Binder edits against a jellyfish phosphatase regulatory subunit

The target is protein phosphatase 1 regulatory subunit 3B-like, from Rhopilema esculentum.

Target sequence: MGKSNSKEKVQVPANKLVPCFDLKVEQEKTNIGFISLENICINGRNVTGIISVENFDQNEENWEVKVRFTLNSWNSYNDEACECVEEEPDSKMDDRKRFKFVINVPVGMTLECAICCGNAMNGTEFWDNNNEKNYKFTDMVSSVS

Starting binder: MKTLAEKVKEILGEEKYNVNNILLKFIDYDDVVYLEIFEGENFVRVTAELKDGSIIIKFLRRR

In silico complex, binder last:
Amino acid sequence: MGKSNSKEKVQVPANKLVPCFDLKVEQEKTNIGFISLENICINGRNVTGIISVENFDQNEENWEVKVRFTLNSWNSYNDEACECVEEEPDSKMDDRKRFKFVINVPVGMTLECAICCGNAMNGTEFWDNNNEKNYKFTDMVSSVS
Amino acid sequence: MKTLAEKVKEILGEEKYNVNNILLKFIDYDDVVYLEIFEGENFVRVTAELKDGSIIIKFLRRR
């Protein structure tokens, strides 16, 4: 049984990444439903994301799911194609395709990212960028407030 | 033993969310050392820290 110790906070070593989300969720039914970051697993400095996307039955070859991320506050960024994980049991339940990314964040750096599904034939893009705030991860600190 | 999915359902009090989620169903609640549930207007964010130091975040949508 895990019990959170509620006494005065203990400073946690700075090597561990933690999420830093400002989540004021606005309901945008059409665009929010096409692509969504469903799961995030942080293990040390490795961030794994599971993305779900509407099942695009037609022209599947033209769709690419990617993560756009920065390690330096958008001084530069990278786009990485996400891997399809079609063996997920959840795919049978909601008819969405799932994709995975893994990003290693070097010590001393932060991570900020958004996810995208784009069609090369017609230029259509769908994003989950956390209501334009992106998904942010920083070193553990005892308090930022 | 209780799973994290079962604990989340217990805390939220109703089956309003699609908690039929492989990740939460495979986590033994005894392995969870910290749990936060943030309920927004149309979603829930579950954040859990496990004994091994990993952090898991799952977004659940209202049905």
């Amino acid at each position: 049984m895990g019990k959170s110790n509620s006494k005065e906070k203990v400073q946690v070593p700075a090597n561990k990444l933690v999420p830093c989300f400002d989540l004021k969720v606005e309901q945008e039914k059409t665009n929010i439903g096409f692509i969504s970051l469903e799961n995030i697993c942080i293990n040390g400095r490795n961030v794994t994301g599971i993305i779900s996307v509407e099942n695009f039955d037609q022209n599947e070859e033209n769709w690419e799911v990617k993560v756009r991320f920065t390690l330096n506050s958008w001084n530069s960024y990278n786009d990485e194609a996400c891997e399809c994980v079609e063996e997920e049991p959840d795919s049978k339940m909601d008819d969405r395709k799932r994709f995975k990314f893994v990003i290693n964040v070097p010590v001393g750096m932060t991570l900020e990212c958004a996810i995208c599904c784009g069609n090369a034939m017609n230029g259509t893009e769908f994003w989950d960028n956390n209501n334009e705030k992106n998904y942010k991860f920083t070193d553990m600190v005892s308090s930022v407030s | 033993m209780k799973t994290l999915a079962e604990k989340v359902k217990e805390i939220l009090g109703e089956e309003k969310y699609n908690v039929n989620n492989i990740l939460l169903k495979f986590i033994d609640y005894d392995d969870v050392v910290y749990l936060e549930i943030f309920e927004g207007e149309n979603f829930v964010r579950v954040t859990a820290e496990l004994k091994d130091g990993s952090i898991i975040i799952k977004f659940l949508r209202r049905r």

All structures and effects here are computed, and none comes from experiment.

The first step is Ile22Ala + Asp30Glu. The binder's Ile22, in helix 2, rests against target Pro89 and Asp90, while loop residue Asp30 has no steady contact. Under these edits, the predicted interface becomes stronger, and both enter the baseline. Ala22 keeps only Pro89, and Glu30 finds no partner. The smaller side chain may let the binder settle differently, but neither edit is isolated.

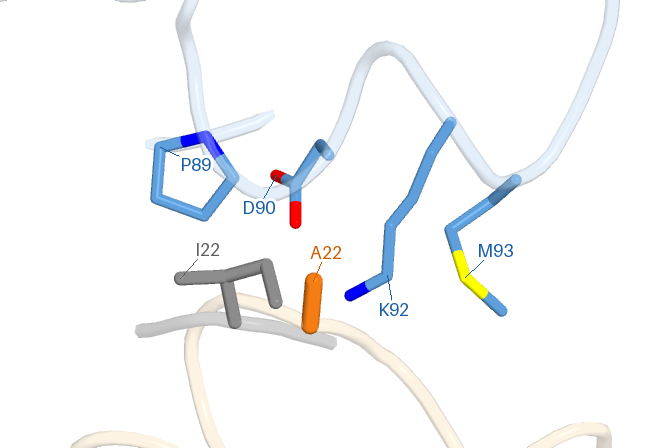
Ile22Ala near target Pro89 and Asp90, with the old side chain gray, the new one orange and target residues blue. Only one of the repeated predictions is pictured each time, with dashes for its possible hydrogen bonds; some don't hold up in repeat predictions, and the text doesn't count them.

Next comes Asn42Asp + Ile57Thr. Loop residue Asn42 grazes target Gln27, Glu28 and Lys29. Ile57, on strand 3, lies against target Pro19, Phe21 and Ile40 and pairs backbones with Ile40. The pair greatly weakens predicted binding, leaving no reliable placement. Smaller, polar threonine probably suits that hydrophobic patch poorly, though Asp42 may contribute.

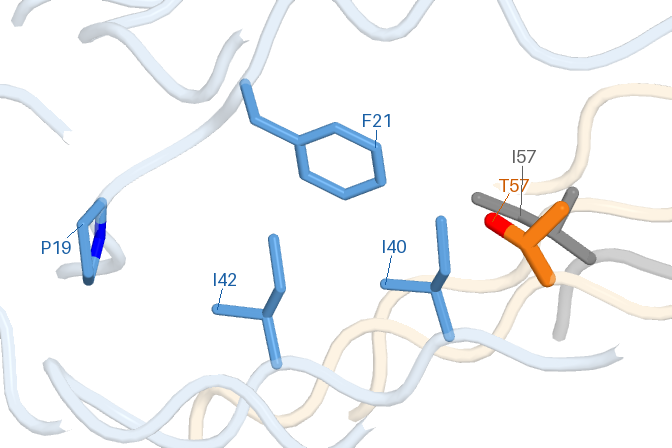
Ile57Thr beside target Pro19, Phe21 and Ile40.

Gly53His + Phe59Met changes strand 3, where Gly53 brushes target Lys16 and Ile42, and Phe59 contacts target Phe21 and Tyr135 while pairing backbones with Glu38. The modelled hold loosens sharply, and the binder's position becomes uncertain. Crowding at 53 or lost aromatic contact at 59 could be responsible.

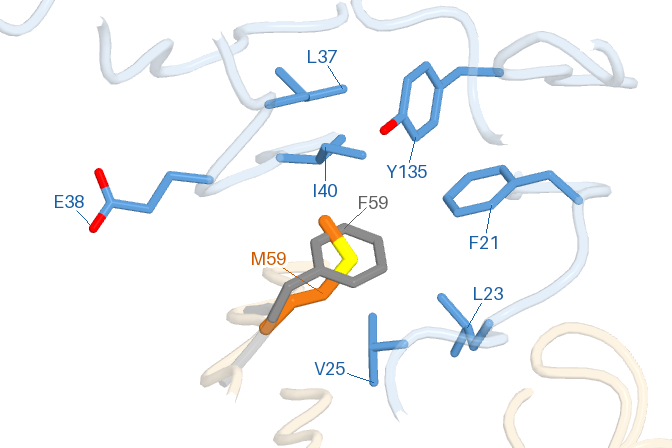
Phe59Met among target Phe21, Glu38 and Tyr135.

Phe43Trp enlarges a strand 2 ring that leans on target Leu23. The computed interface becomes weaker. Tryptophan still reaches Leu23, but the binder moves, perhaps to accommodate the bulk.

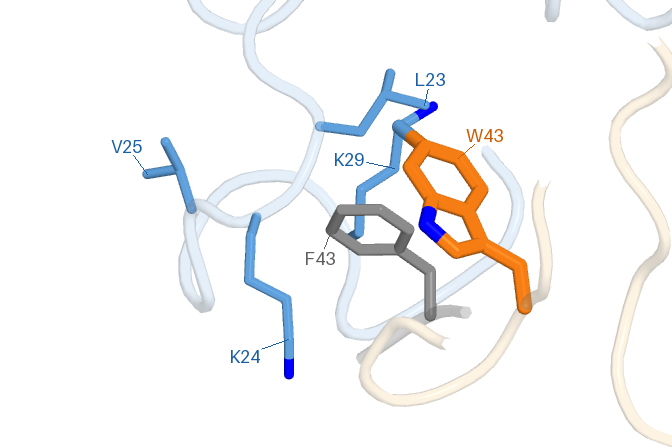
Phe43Trp next to target Leu23 and Val25.

Lys58Ser shortens a strand 3 residue that forms salt bridges with target Glu38 and Asp90 and a hydrogen bond with Asn39. This has essentially no effect on predicted binding, and the baseline stays. Serine keeps only the hydrogen bond. The binder repositions, loosening some hydrophobic contacts while reaching target Ser91 and Lys29, which may compensate.

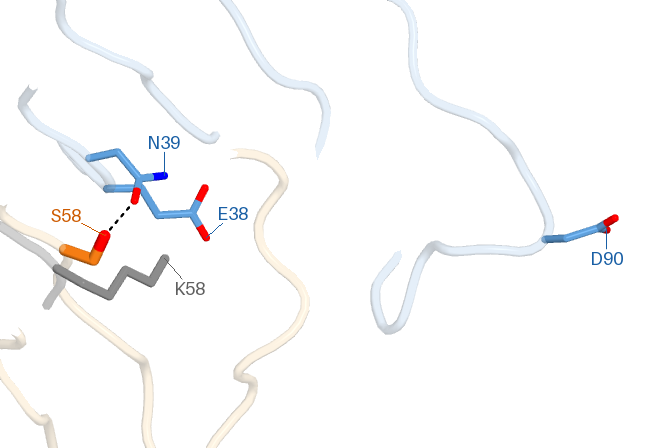
Lys58Ser with target Glu38, Asn39 and Asp90.

In Ala22Val + Phe43Tyr, the old residues touch target Pro89 and Leu23, respectively. The expected hold is about unchanged, so neither edit is kept. Val22 adds contact with target Asp90, whereas Tyr43 only skims Leu23 and Glu26, so small gains and losses may cancel.

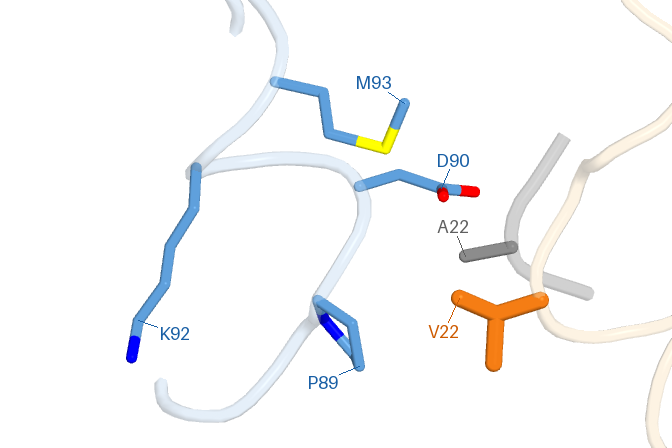
Ala22Val near target Pro89 and Asp90.

Asn21Trp + Phe43Gln replaces a loop residue lying loosely by target Asp90 and Met93, along with the ring on target Leu23. The predicted interface is neither stronger nor weaker, and the baseline stands. Neither new residue makes steady contact, suggesting that the ring at 43 is dispensable.

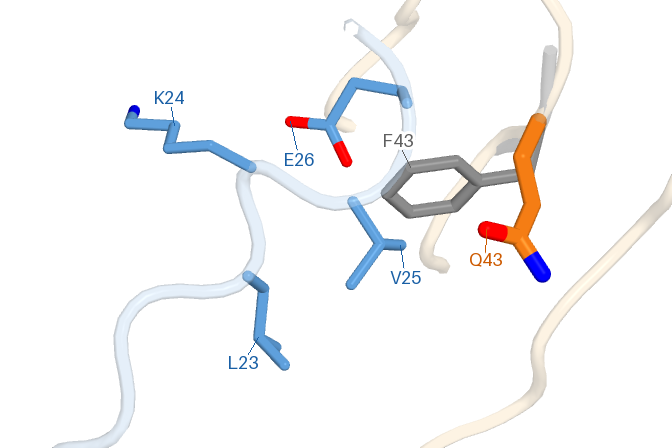
Phe43Gln beside target Leu23 and Val25.

Asn21Arg + Lys58Gln takes the same lightly engaged asparagine, plus the lysine bridging target Glu38 and Asp90. The pair improves predicted binding and joins the baseline. In a shifted arrangement, Arg21 takes over the salt bridge to Glu38, though it sits near the target's positive Arg98. Gln58 lies against target Asn39 and hydrogen-bonds to the Glu38 backbone. These polar contacts may fit better, but the credit cannot be divided.

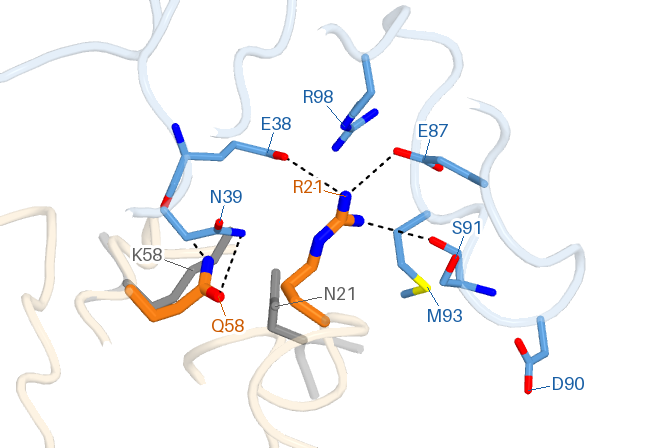
Lys58Gln and Asn21Arg around target Glu38, Asn39, Asp90 and Arg98.

Ile57Gln alters the side chain lying on target Pro19, Phe21 and Ile40. The modelled hold loosens drastically, with no dependable binding geometry. This edit stands alone, so it is good evidence that the patch prefers a hydrocarbon to a polar amide.

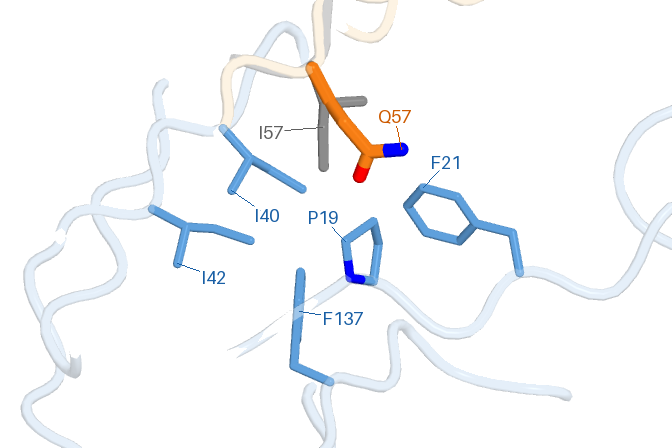
Ile57Gln, overlaid on the baseline's pose, with target Pro19, Phe21 and Ile40.

In Arg21Met + Arg61Leu, Arg21 starts out bridging target Glu38. Arg61, on strand 3, touches target Ile32, hydrogen-bonds to Ser36 and sits near the like-charged Lys29. The computed interface becomes weaker. Met21 has no steady partner, Leu61 keeps only Ile32, and the binder moves. Losing both polar contacts together may be the cost.

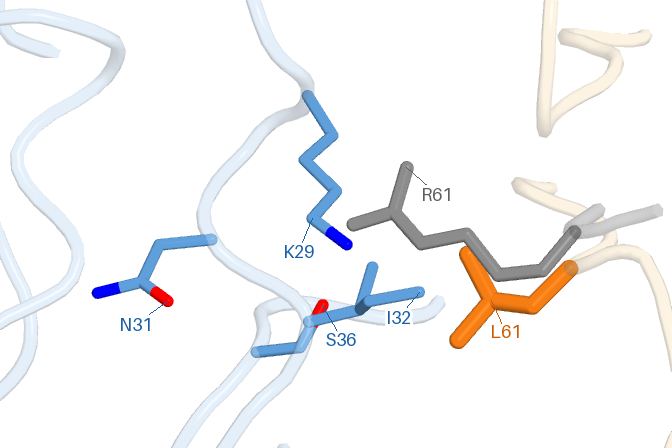
Arg61Leu near target Lys29, Ile32 and Ser36.

Ile57Lys + Phe59Leu changes the isoleucine on target Pro19, Phe21 and Ile40 and the ring now against target Leu37, Glu38 and Tyr135. It weakens predicted binding. Backbone pairing survives, but Lys57 leaves Phe21 and forms a salt bridge with target Asp22, while Leu59 loses Leu37 and Tyr135 and meets Leu23, Lys24 and Val25. The new contacts apparently cannot replace the original hydrophobic fit.

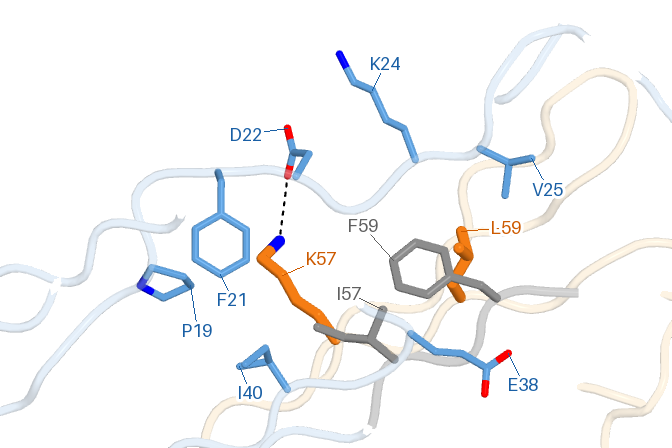
Ile57Lys and Phe59Leu with target Pro19, Phe21, Asp22, Val25 and Glu38.

For Glu49Arg + Ile55Ser, Glu49 on strand 2 starts with a salt bridge to target Lys16, and Ile55 on strand 3 covers target Lys16, Val18, Pro19 and Ile42. The predicted hold loosens greatly. Arg49 meets target Phe21 instead, Ser55 retains only its backbone pairing with Ile42, and the binder's Ile57 slides off its patch. Either the charge reversal or the lost hydrophobic bulk could explain this.

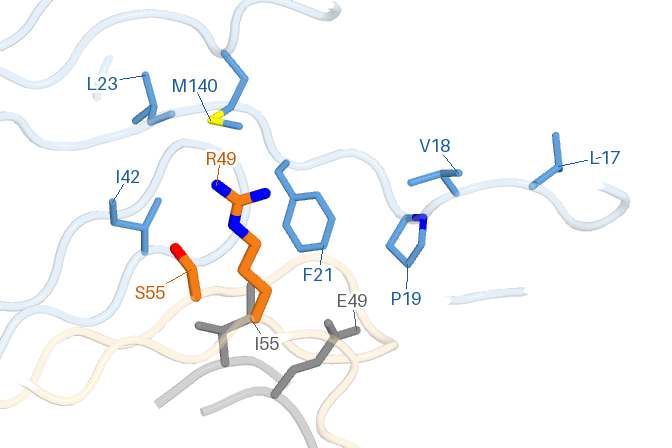
Ile55Ser and Glu49Arg near target Val18, Pro19, Phe21 and Ile42.

Arg21Lys + Ser54Thr changes the partner of target Glu38 and a strand 3 serine touching target Asn43. The computed interface is about as strong as before, and neither edit is kept. Lys21 preserves the salt bridge and adds target Met93, while Thr54 only grazes its surroundings, consistent with conservative swaps.

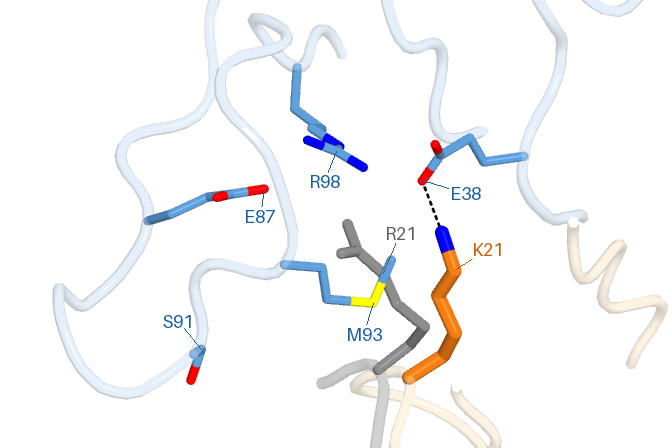
Arg21Lys beside target Glu38, Met93 and Arg98.

Arg21Asp reverses the charge between target Glu38 and Arg98. It has no clear effect on predicted binding, so arginine stays. Asp21 loses the salt bridge, touches target Met93 and sits near the like-charged Asp94. With both charges nearby, this site seems to prefer neither.

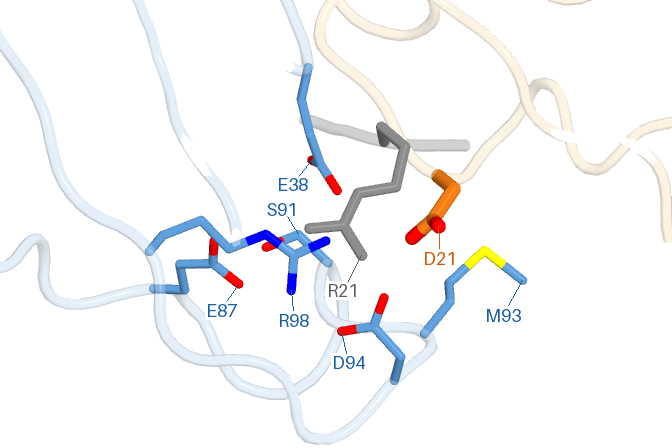
Arg21Asp among target Glu38, Met93, Asp94 and Arg98.

In Asn42Met + Arg45Phe, Asn42 begins just within reach of target Thr30, while Arg45 on strand 2 contacts target Phe21 and forms a salt bridge with Glu26. The modelled hold loosens. Met42 meets target Glu28 and Phe45 meets Leu23 as the binder moves. Losing the salt bridge is one possible cause.

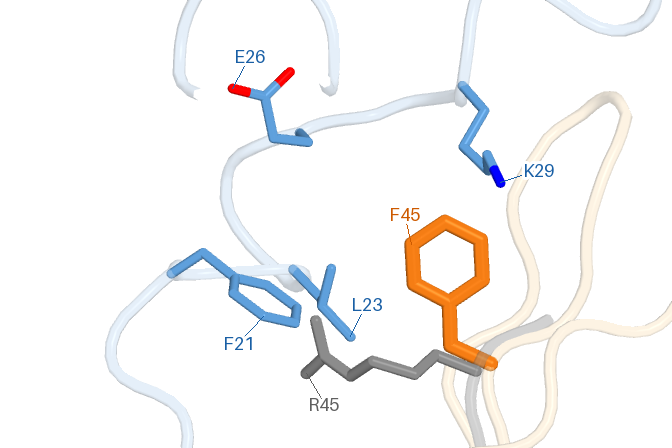
Arg45Phe with target Phe21, Leu23 and Glu26.

Arg61Met replaces the arginine by target Ile32, Ser36 and Lys29. The predicted interface becomes neither stronger nor weaker, and the baseline remains. Methionine keeps Ile32, and relief from repulsion by Lys29 may offset the lost hydrogen bond. Each arginine, 21 and 61, therefore looks replaceable alone, although changing both was unfavorable.

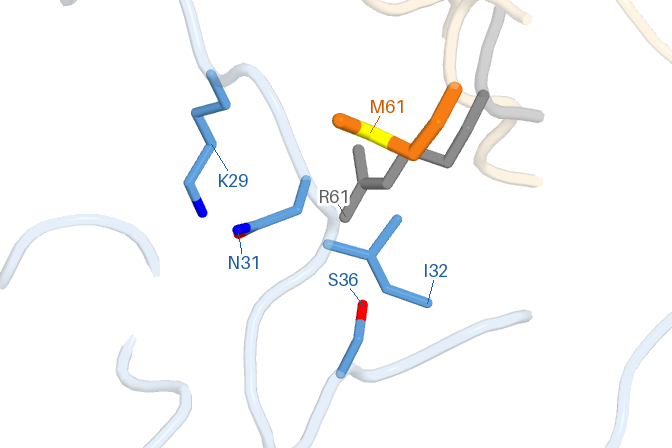
Arg61Met near target Lys29, Ile32 and Ser36.

Phe26Gln changes a helix 2 ring resting against target Glu88. It improves predicted binding and is kept. Gln26 has no steady contact, but the binder resettles: its Ala22 regains target Pro89 and makes a backbone hydrogen bond with Asp90, and its Leu23 reaches target Cys41. Removing a bulky ring beside an acidic residue probably lets the helix seat better.

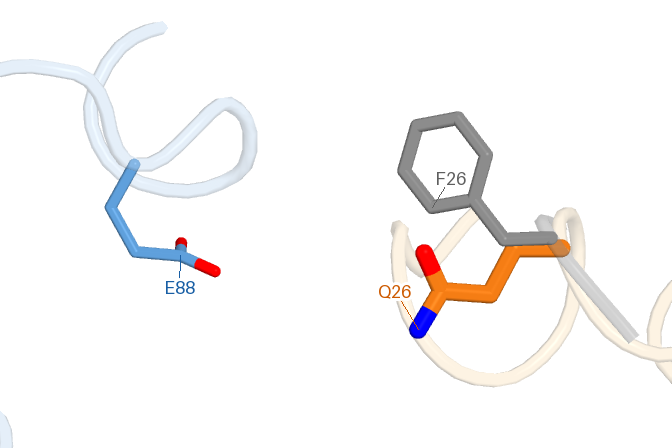
Phe26Gln beside target Glu88.

The best design carries Asn21Arg + Ile22Ala + Phe26Gln + Asp30Glu + Lys58Gln. It is predicted to bind far better than the start, with a confidently modelled interface.

Final binder: MKTLAEKVKEILGEEKYNVNRALLKQIDYEDVVYLEIFEGENFVRVTAELKDGSIIIQFLRRR

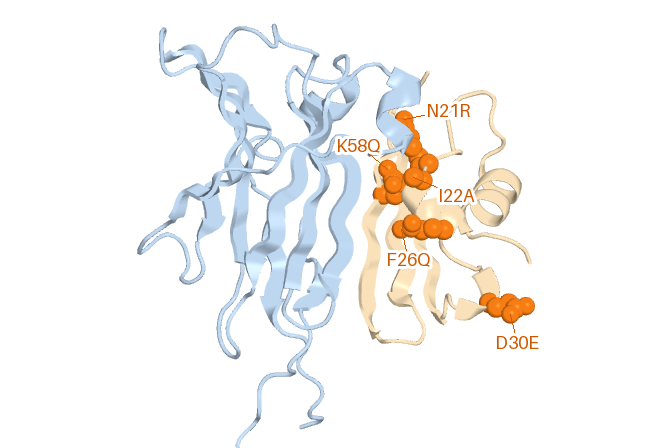
The whole final complex, with the target pale blue, the binder pale orange and changed side chains as orange spheres.

The predictions favor a binder whose strand 3 pairs with the target backbone at Glu38, Ile40 and Ile42. Hydrophobic side chains carry this interface: Ile55 on target Val18, Pro19 and Ile42, Ile57 on Pro19, Phe21 and Ile40, and Phe59 on Phe21, Leu37 and Tyr135. The evidence is cleanest for 57, since 55 and 59 only changed alongside other edits.

Around that core, the models favor Gln58 hydrogen-bonding to target Glu38 and Asn39, a small residue at 22 and glutamine over phenylalanine at 26. Positions 21 and 61 are fairly tolerant individually. It looks safest to keep Gly53, Arg45 and the Glu49 salt bridge to target Lys16, and to avoid tryptophan at 43 and polar or charged side chains at 55 and 57.